# Mutating a minibinder against a bacterial M14 peptidase

The target is a bacterial peptidase M14 carboxypeptidase A domain-containing protein.

Target sequence: MAKIQPGLTLNLHEYGGDAFWFSARHQRGDDDQIWEQHMTDQMILAVAQSGAKLAPADYLPGSFFTRGERGVFWLDAQKRGEGLNLADFAANRYGPSFTIETGMQASFEHRGRVAMLAAQAAVTVFEQRYAS

Starting binder: KRIHLQIFVRRVGGKIRIIVIVYDDDDDDDVKAVYVVTDVSIFFRPLRLLLSDDDDDEEELENLEKNFPVKKLN

This is the structural model for those sequences.
Amino acid sequence: MAKIQPGLTLNLHEYGGDAFWFSARHQRGDDDQIWEQHMTDQMILAVAQSGAKLAPADYLPGSFFTRGERGVFWLDAQKRGEGLNLADFAANRYGPSFTIETGMQASFEHRGRVAMLAAQAAVTVFEQRYAS
Amino acid sequence: KRIHLQIFVRRVGGKIRIIVIVYDDDDDDDVKAVYVVTDVSIFFRPLRLLLSDDDDDEEELENLEKNFPVKKLN
């Protein structure tokens, strides 16, 4: 993992609910936060255009994130405590890290397509940032 | 069937390298496969196939693994 040192990390997961959302970790630099917000905006746009149900901003309890937006929940690695997963480690060390959560109440085909669309949007923005 | 993938994107020598780690359906710690994609323009085809439960798509993925720039490790 540390040998890869990725500039973008995507974790594709699913959960037992009915709505699509993803978590995003705060970056420290101003330039990184601008691109991070751009990535999340493009990911949500792609998912919304697919017709998927996006989780409302109050879908998750506020004790687990610093802020919620439609489909996006922003996390602080310190607030998550000692049980940090690889996504928190990547965000703290390398670059933007998103955990995509597809609701299992939708069909597998729907979940797969929506996850692909979100991932595609993130990779496209990454390419845009580092093109040239 | 379960979606459990990690995608790592890195810029190497002015090019984008993508590594996809596929985890086993019945053990989150077991890596089922690792794919290396060296051309971002073709990234989504193998990703779409990895996120499909269609037998025809699994066969198509196996065919892509024989043809660069998608490379399966291990």
């Amino acid at each position: 993992m540390a040998k890869i040192q990725p500039g973008l990390t995507l974790n594709l997961h699913e959960y037992g609910g009915d709505a699509f959302w993803f978590s995003a970790r705060h970056q420290r630099g101003d330039d990184d936060q601008i691109w991070e917000q751009h990535m999340t905006d493009q990911m949500i746009l792609a998912v919304a255009q697919s017709g998927a149900k996006l989780a409302p901003a109050d879908y998750l309890p506020g004790s687990f994130f610093t802020r919620g937006e439609r489909g996006v929940f922003w996390l602080d690695a310190q607030k998550r405590g000692e049980g940090l997963n690889l996504a928190d480690f990547a965000a703290n060390r390398y670059g933007p890290s998103f955990t995509i959560e597809t609701g299992m109440q939708a069909s597998f085909e729907h979940r797969g397509r929506v996850a692909m669309l979100a991932a595609q949007a993130a990779v496209t923005v990454f390419e845009q940032r580092y093109a040239s | 069937k379960r979606i459990h993938l990690q995608i790592f994107v890195r810029r190497v020598g002015g090019k984008i390298r993508i590594i996809v780690i596929v985890y086993d359906d019945d053990d989150d710690d077991d890596v089922k496969a690792v794919y290396v994609v060296t051309d971002v323009s073709i990234f989504f085809r193998p990703l779409r196939l990895l996120l499909s439960d269609d037998d025809d798509d699994e066969e198509e993925l196996e065919n892509l693994e024989k043809n660069f720039p998608v490379k399966k490790l291990n």

Every structure and outcome here is a computed prediction, not an experimental result.

1. The starting binder is the first template, the design each variant must beat. Are its mutations K1M, I3L and R10L tolerated without loss of affinity? Prediction: No, affinity is lost. In the binder's opening loop, M1 still meets target F108, and L3 keeps target F108 and R111 but loses L12. On the first strand, L10 cannot make R10's hydrogen bonds to the backbone of target K3 and I4. Either loss could contribute.

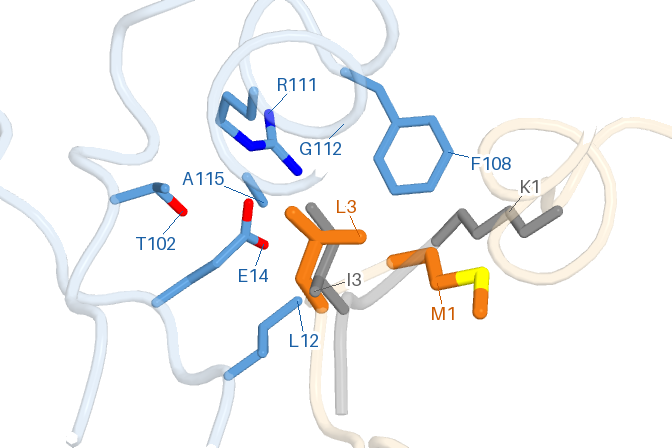
I3L and K1M near target L12, F108 and R111, with old side chains gray, new ones orange and target residues blue, as in all close-ups. Only one of the repeated predictions is pictured each time, with dashes for its possible hydrogen bonds; the text counts only contacts that most of the models share.

2. Do Q6M, F8L and V9L strengthen or weaken the complex? Prediction: They weaken it. All lie on the first strand, which pairs with a target strand. M6 trades a hydrogen bond to target N11 for packing, while L8 keeps F8's partners. The longer L9 additionally reaches target V123, but binder I7 stops packing against target L10, suggesting a disturbed fit.

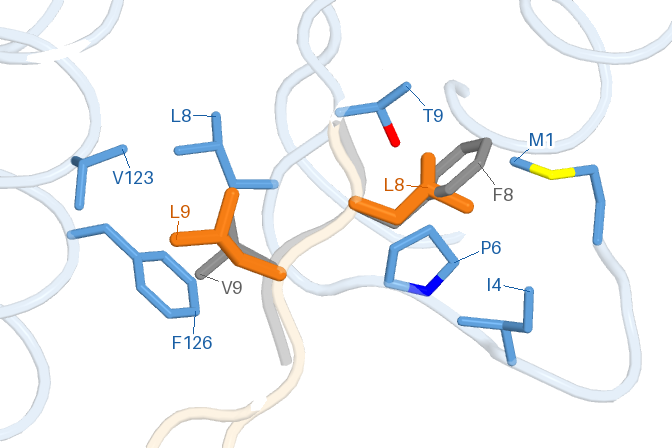
V9L and F8L with target P6, L8, T9, V123 and F126.

3. Do R2K, I3L and I7Y push affinity up or down? Prediction: Down. K2 only grazes target E14, against which R2 rested. Both isoleucines lose target L12, with Y7 reaching target A119 instead. Their branched hydrocarbon side chains may fit this nonpolar patch better than the replacements do.

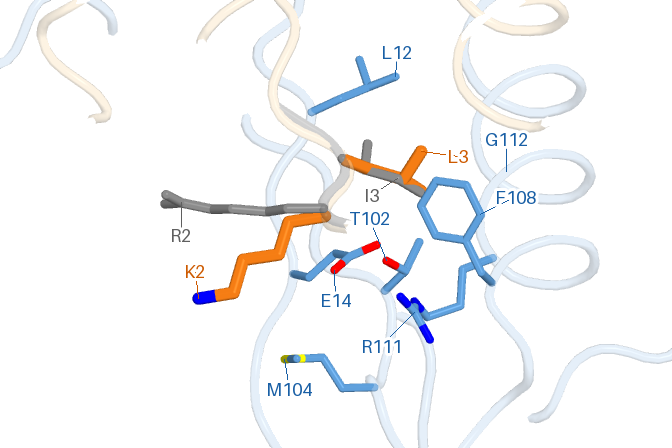
I3L and R2K near target L12, E14 and F108.

4. Does the K1W, R2G, L5M variant bind less or more avidly than the template? Prediction: Less avidly. M5 preserves both packing and backbone pairing with target L12. However, W1 gives up target F108, and G2 has no side chain to lay against target E14, so the opening loop is the likelier cause.

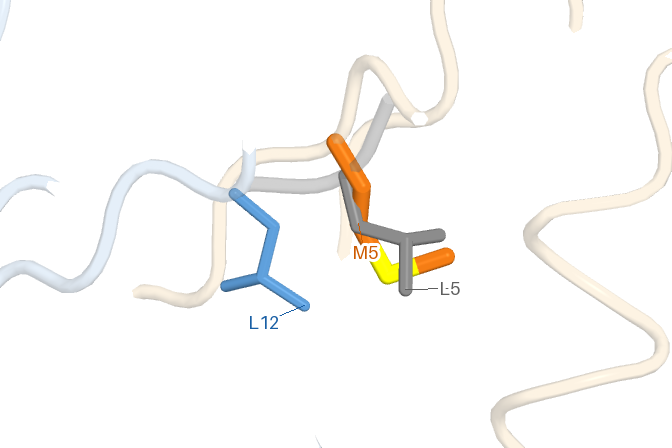
L5M beside target L12.

5. Would you expect I18P, V40W and R48Y to destabilise the complex? Prediction: Yes, it is likely destabilised. On the binder's first helix, W40 turns a glancing contact with target V123 into packing, and Y48 reaches target E109 and G112. Yet binder I7 loses target L12. Proline, lacking a backbone NH, may also distort the second strand, where I18 scarcely touched the target.

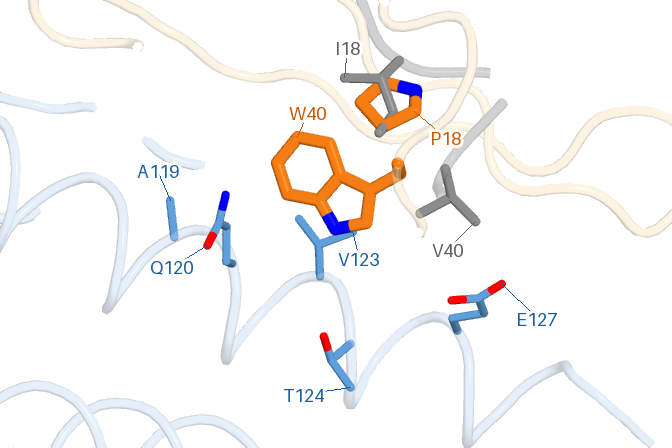
V40W and I18P with target Q120, V123 and E127.

6. Are L5F and R10Y tolerated without loss of affinity? Prediction: Yes, affinity is about unchanged, and the template stays. F5 meets target L12 much as L5 did. Y10 forfeits the hydrogen bonds to target K3 and I4, while binder R2 gains a salt bridge to target E14. Those bonds seem dispensable or replaceable, which casts suspicion on I3L in variant 1.

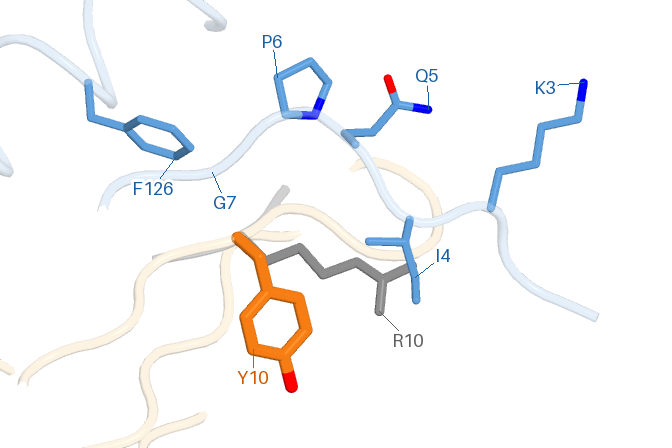
R10Y near target K3, I4, P6 and F126.

7. Do I7K and R48Y strengthen or weaken the complex? Prediction: They weaken it greatly, leaving no reliable bound arrangement. I7 lay against target L10 and L12, where burying lysine's charge should be costly. R48 only brushed target M116, and variant 5 accommodated Y48 without such a collapse, so I7K is the stronger suspect.

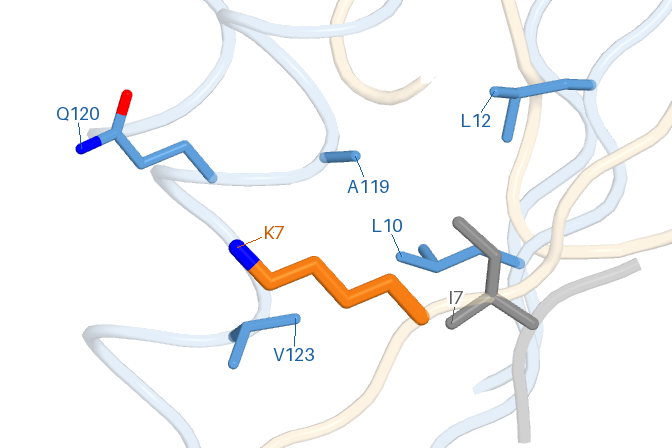
I7K, laid onto the template's pose, with target L10, L12 and A119.

8. Which way do K1E, R2Q and I18F move affinity? Prediction: Down. E1 keeps target F108 and adds a backbone hydrogen bond with target R111, while F18 settles against target V123. Q2 leaves target E14 for M104. Making the loop more negative beside that glutamate may hurt, though the contacts alone do not explain the decline.

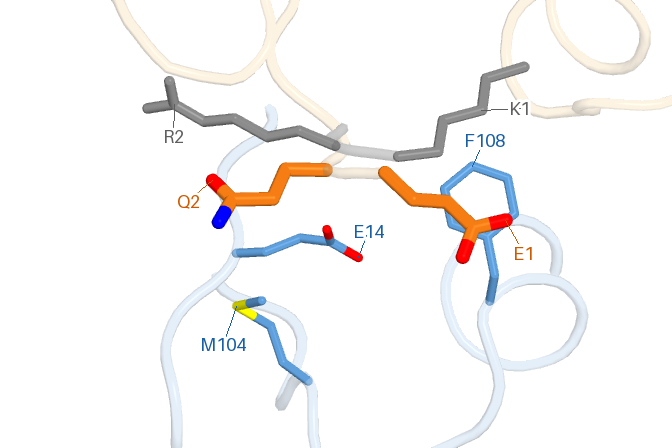
K1E and R2Q with target E14, M104 and F108.

9. Does the F8I, G13D variant bind less or more avidly than the template? Prediction: More avidly, and it becomes the template. I8 abandons F8's packing on target M1, I4, P6 and T9, and D13, in a loop, only skims target Q5. Meanwhile binder H4, Q6 and R10 gain target H13, T9 and Y94, respectively. Isoleucine favors strands and may help this one settle, but neither mutation is tested alone.

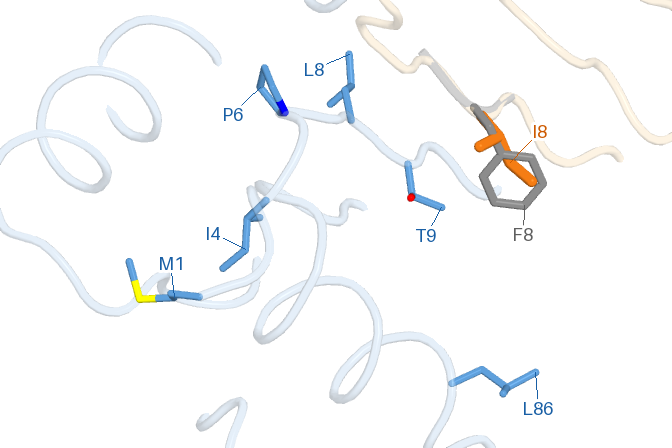
F8I with target M1, I4, P6, L8 and T9.

10. Would you expect V9W and F44N to destabilise the complex? Prediction: Yes, severely, with no dependable binding geometry remaining. V9 fitted against target L8 and F126, where tryptophan may be too bulky. F44, on the first helix, covered target Q120 and V123, which the small, polar asparagine would do poorly. Either could be responsible.

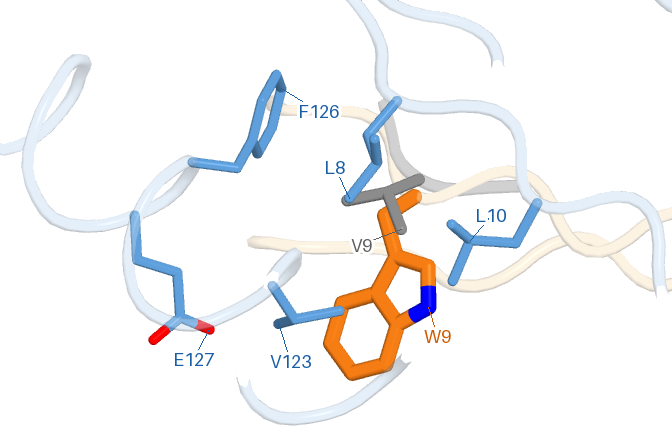
V9W with target L8, L10, V123 and F126.

11. Are K1R and I3L tolerated without loss of affinity? Prediction: No, affinity falls. R1 retains K1's contacts, whereas L3 keeps target E14 but loses L12, F108 and R111. Binder L51 also loses target L12 and A115. Every variant containing I3L so far loses that residue's contact with target L12 and fares worse, suggesting that isoleucine's shape matters here.

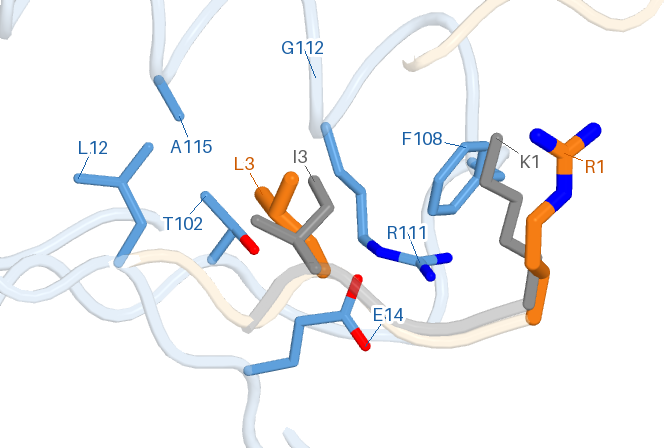
I3L and K1R near target L12, E14, F108 and R111.

12. Do H4N, D30K and A33S strengthen or weaken the complex? Prediction: They strengthen it, and all are carried into the template. N4, just before the first strand, only grazes target H13, which H4 packed against. Positions 30, in a loop, and 33, on the third strand, have no lasting target contact before or after. The contacts do not explain this gain.

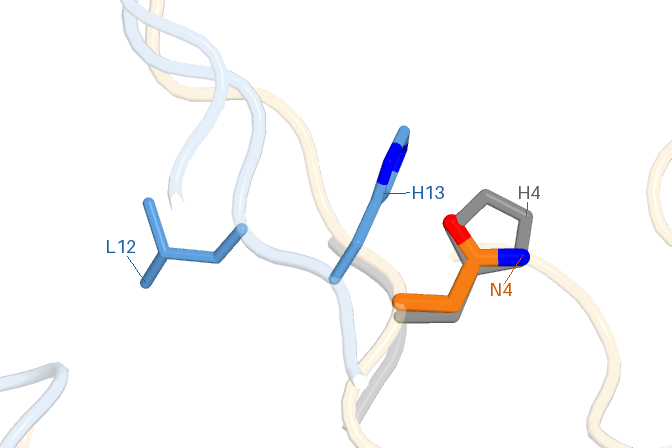
H4N beside target L12 and H13.

13. Do F44L, R48M and D53E push affinity up or down? Prediction: Down. L44 exchanges target V123 for M116, and M48 goes from brushing target M116 to packing on it, G112 and R113. In the following loop, E53 loses D53's contact with target F108, and binder L51 loses target L12 and A115. The helix may sit less well despite its new contacts.

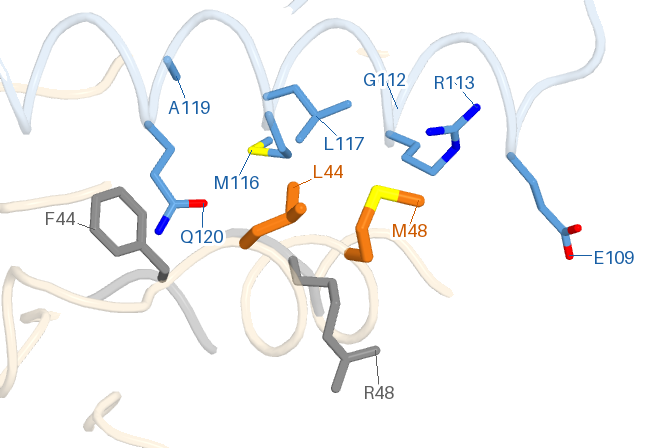
F44L and R48M with target G112, R113, M116 and Q120.

14. Does the L5Q, P46F, E60F variant bind less or more avidly than the template? Prediction: More avidly, so it becomes the template. Q5 gives up packing on target L12 but keeps the backbone pairing, and binder I3 gains a backbone-to-backbone hydrogen bond with target E14. Positions 46 and 60, in the two helices, make no steady target contact either way. Removing a proline may stabilise the first helix, although no mutation can be credited individually.

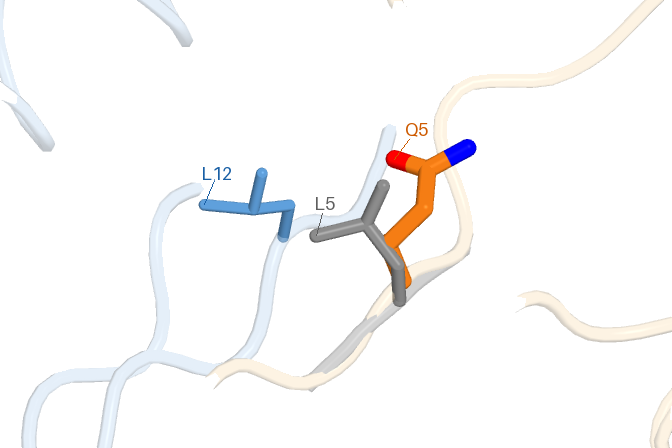
L5Q beside target L12.

15. Would you expect R17Q, S41R and R48S to destabilise the complex? Prediction: No, stability stays about the same, and the template is kept. Positions 17, on the second strand, and 41, on the first helix, remain off the interface. In this template R48 packs on target M116 and hydrogen bonds to target Q120. S48 is too short to do much of either, apparently at little cost.

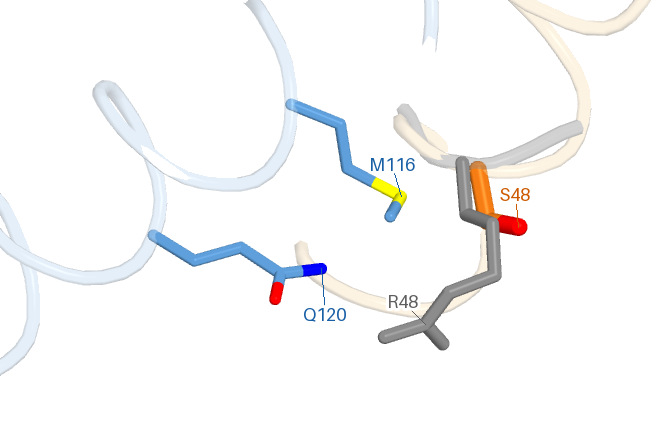
R48S near target M116 and Q120.

16. Are R48S, L61V and L64F tolerated without loss of affinity? Prediction: Yes, with no clear change, so they are not adopted. S48 lacks the bond to target Q120 but here keeps contact with target M116. Positions 61 and 64, on the second helix, engage no target residue before or after, which may explain their tolerance.

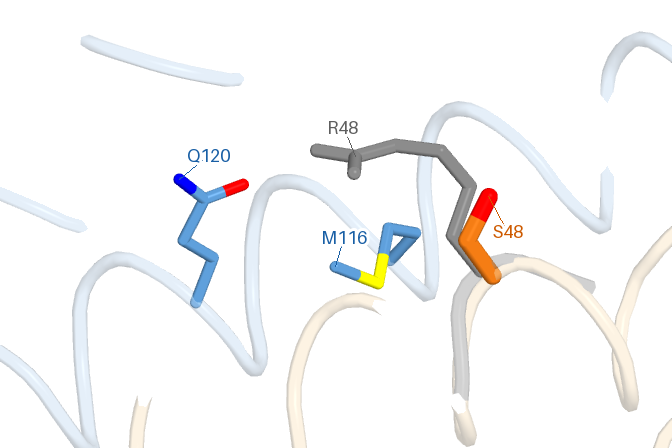
R48S with target M116 and Q120.

17. Do R17Q and L64F strengthen or weaken the complex? Prediction: They do neither, and the template stands. Neither position has a steady target contact with either side chain. Elsewhere, binder D53 gains target F108 and binder F43 loses target V123, among other shifts that seem to balance out.

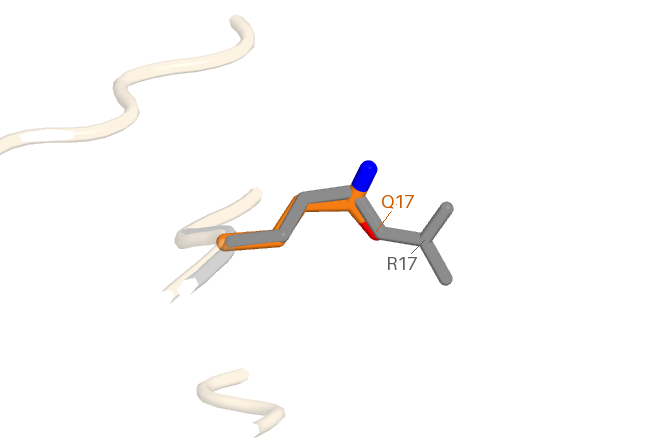
R17Q, with no target residue close enough to be drawn.

18. Which way do R48S, N63E and E65V move affinity? Prediction: Neither way, it seems, and the template is retained. The second-helix positions 63 and 65 stay clear of the target. S48 again loses the bond to target Q120 and only skims target M116, reinforcing the inference that this arginine is optional.

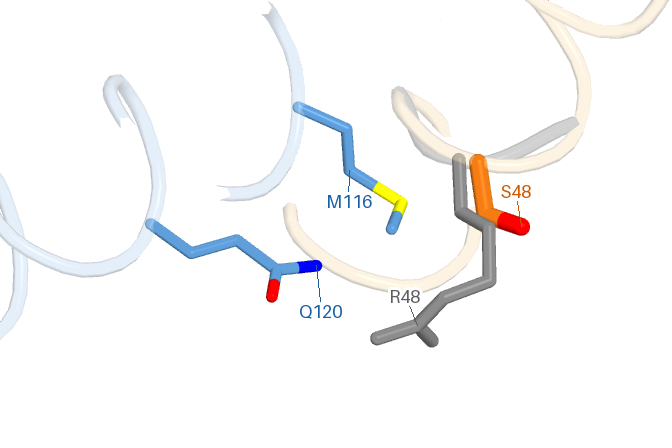
R48S beside target M116 and Q120.

The best design is variant 14, carrying H4N, L5Q, F8I, G13D, D30K, A33S, P46F and E60F. Its interface is confidently modelled, and it is predicted to bind far better than the starting binder.

Final binder: KRINQQIIVRRVDGKIRIIVIVYDDDDDDKVKSVYVVTDVSIFFRFLRLLLSDDDDDEEFLENLEKNFPVKKLN

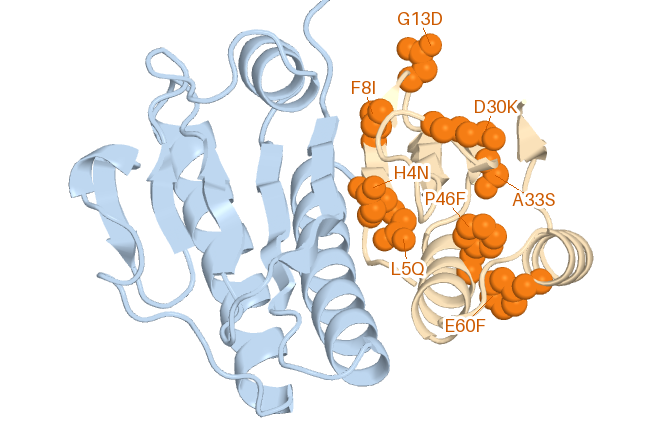
The final complex, with the target pale blue, the binder pale orange and side chains that differ from the start as orange spheres.

For this target, the predictions favor a binder strand that pairs its backbone with target P6, L8, L10, L12 and E14. Its key side chains appear to be branched and nonpolar: I3 against target L12, F108 and R111, I7 against target L10 and L12, and V9 against target L8 and F126. Polar partners flank them, with binder R2, Q6 and R11 meeting target E14, N11 and E127, respectively.

The modelled interface also uses a helix that lays hydrophobic F43, F44, L47 and L51 along the target's helical face from G112 to V123. Binder position 5 accepts leucine, phenylalanine or glutamine, position 8 needs no aromatic ring, and position 48 can do without arginine.

The predictions discourage leucine at binder position 3, charge at 7, bulk at 9, a small polar residue at 44 and proline within the second strand. Each of these warnings is inferred from variants with several mutations.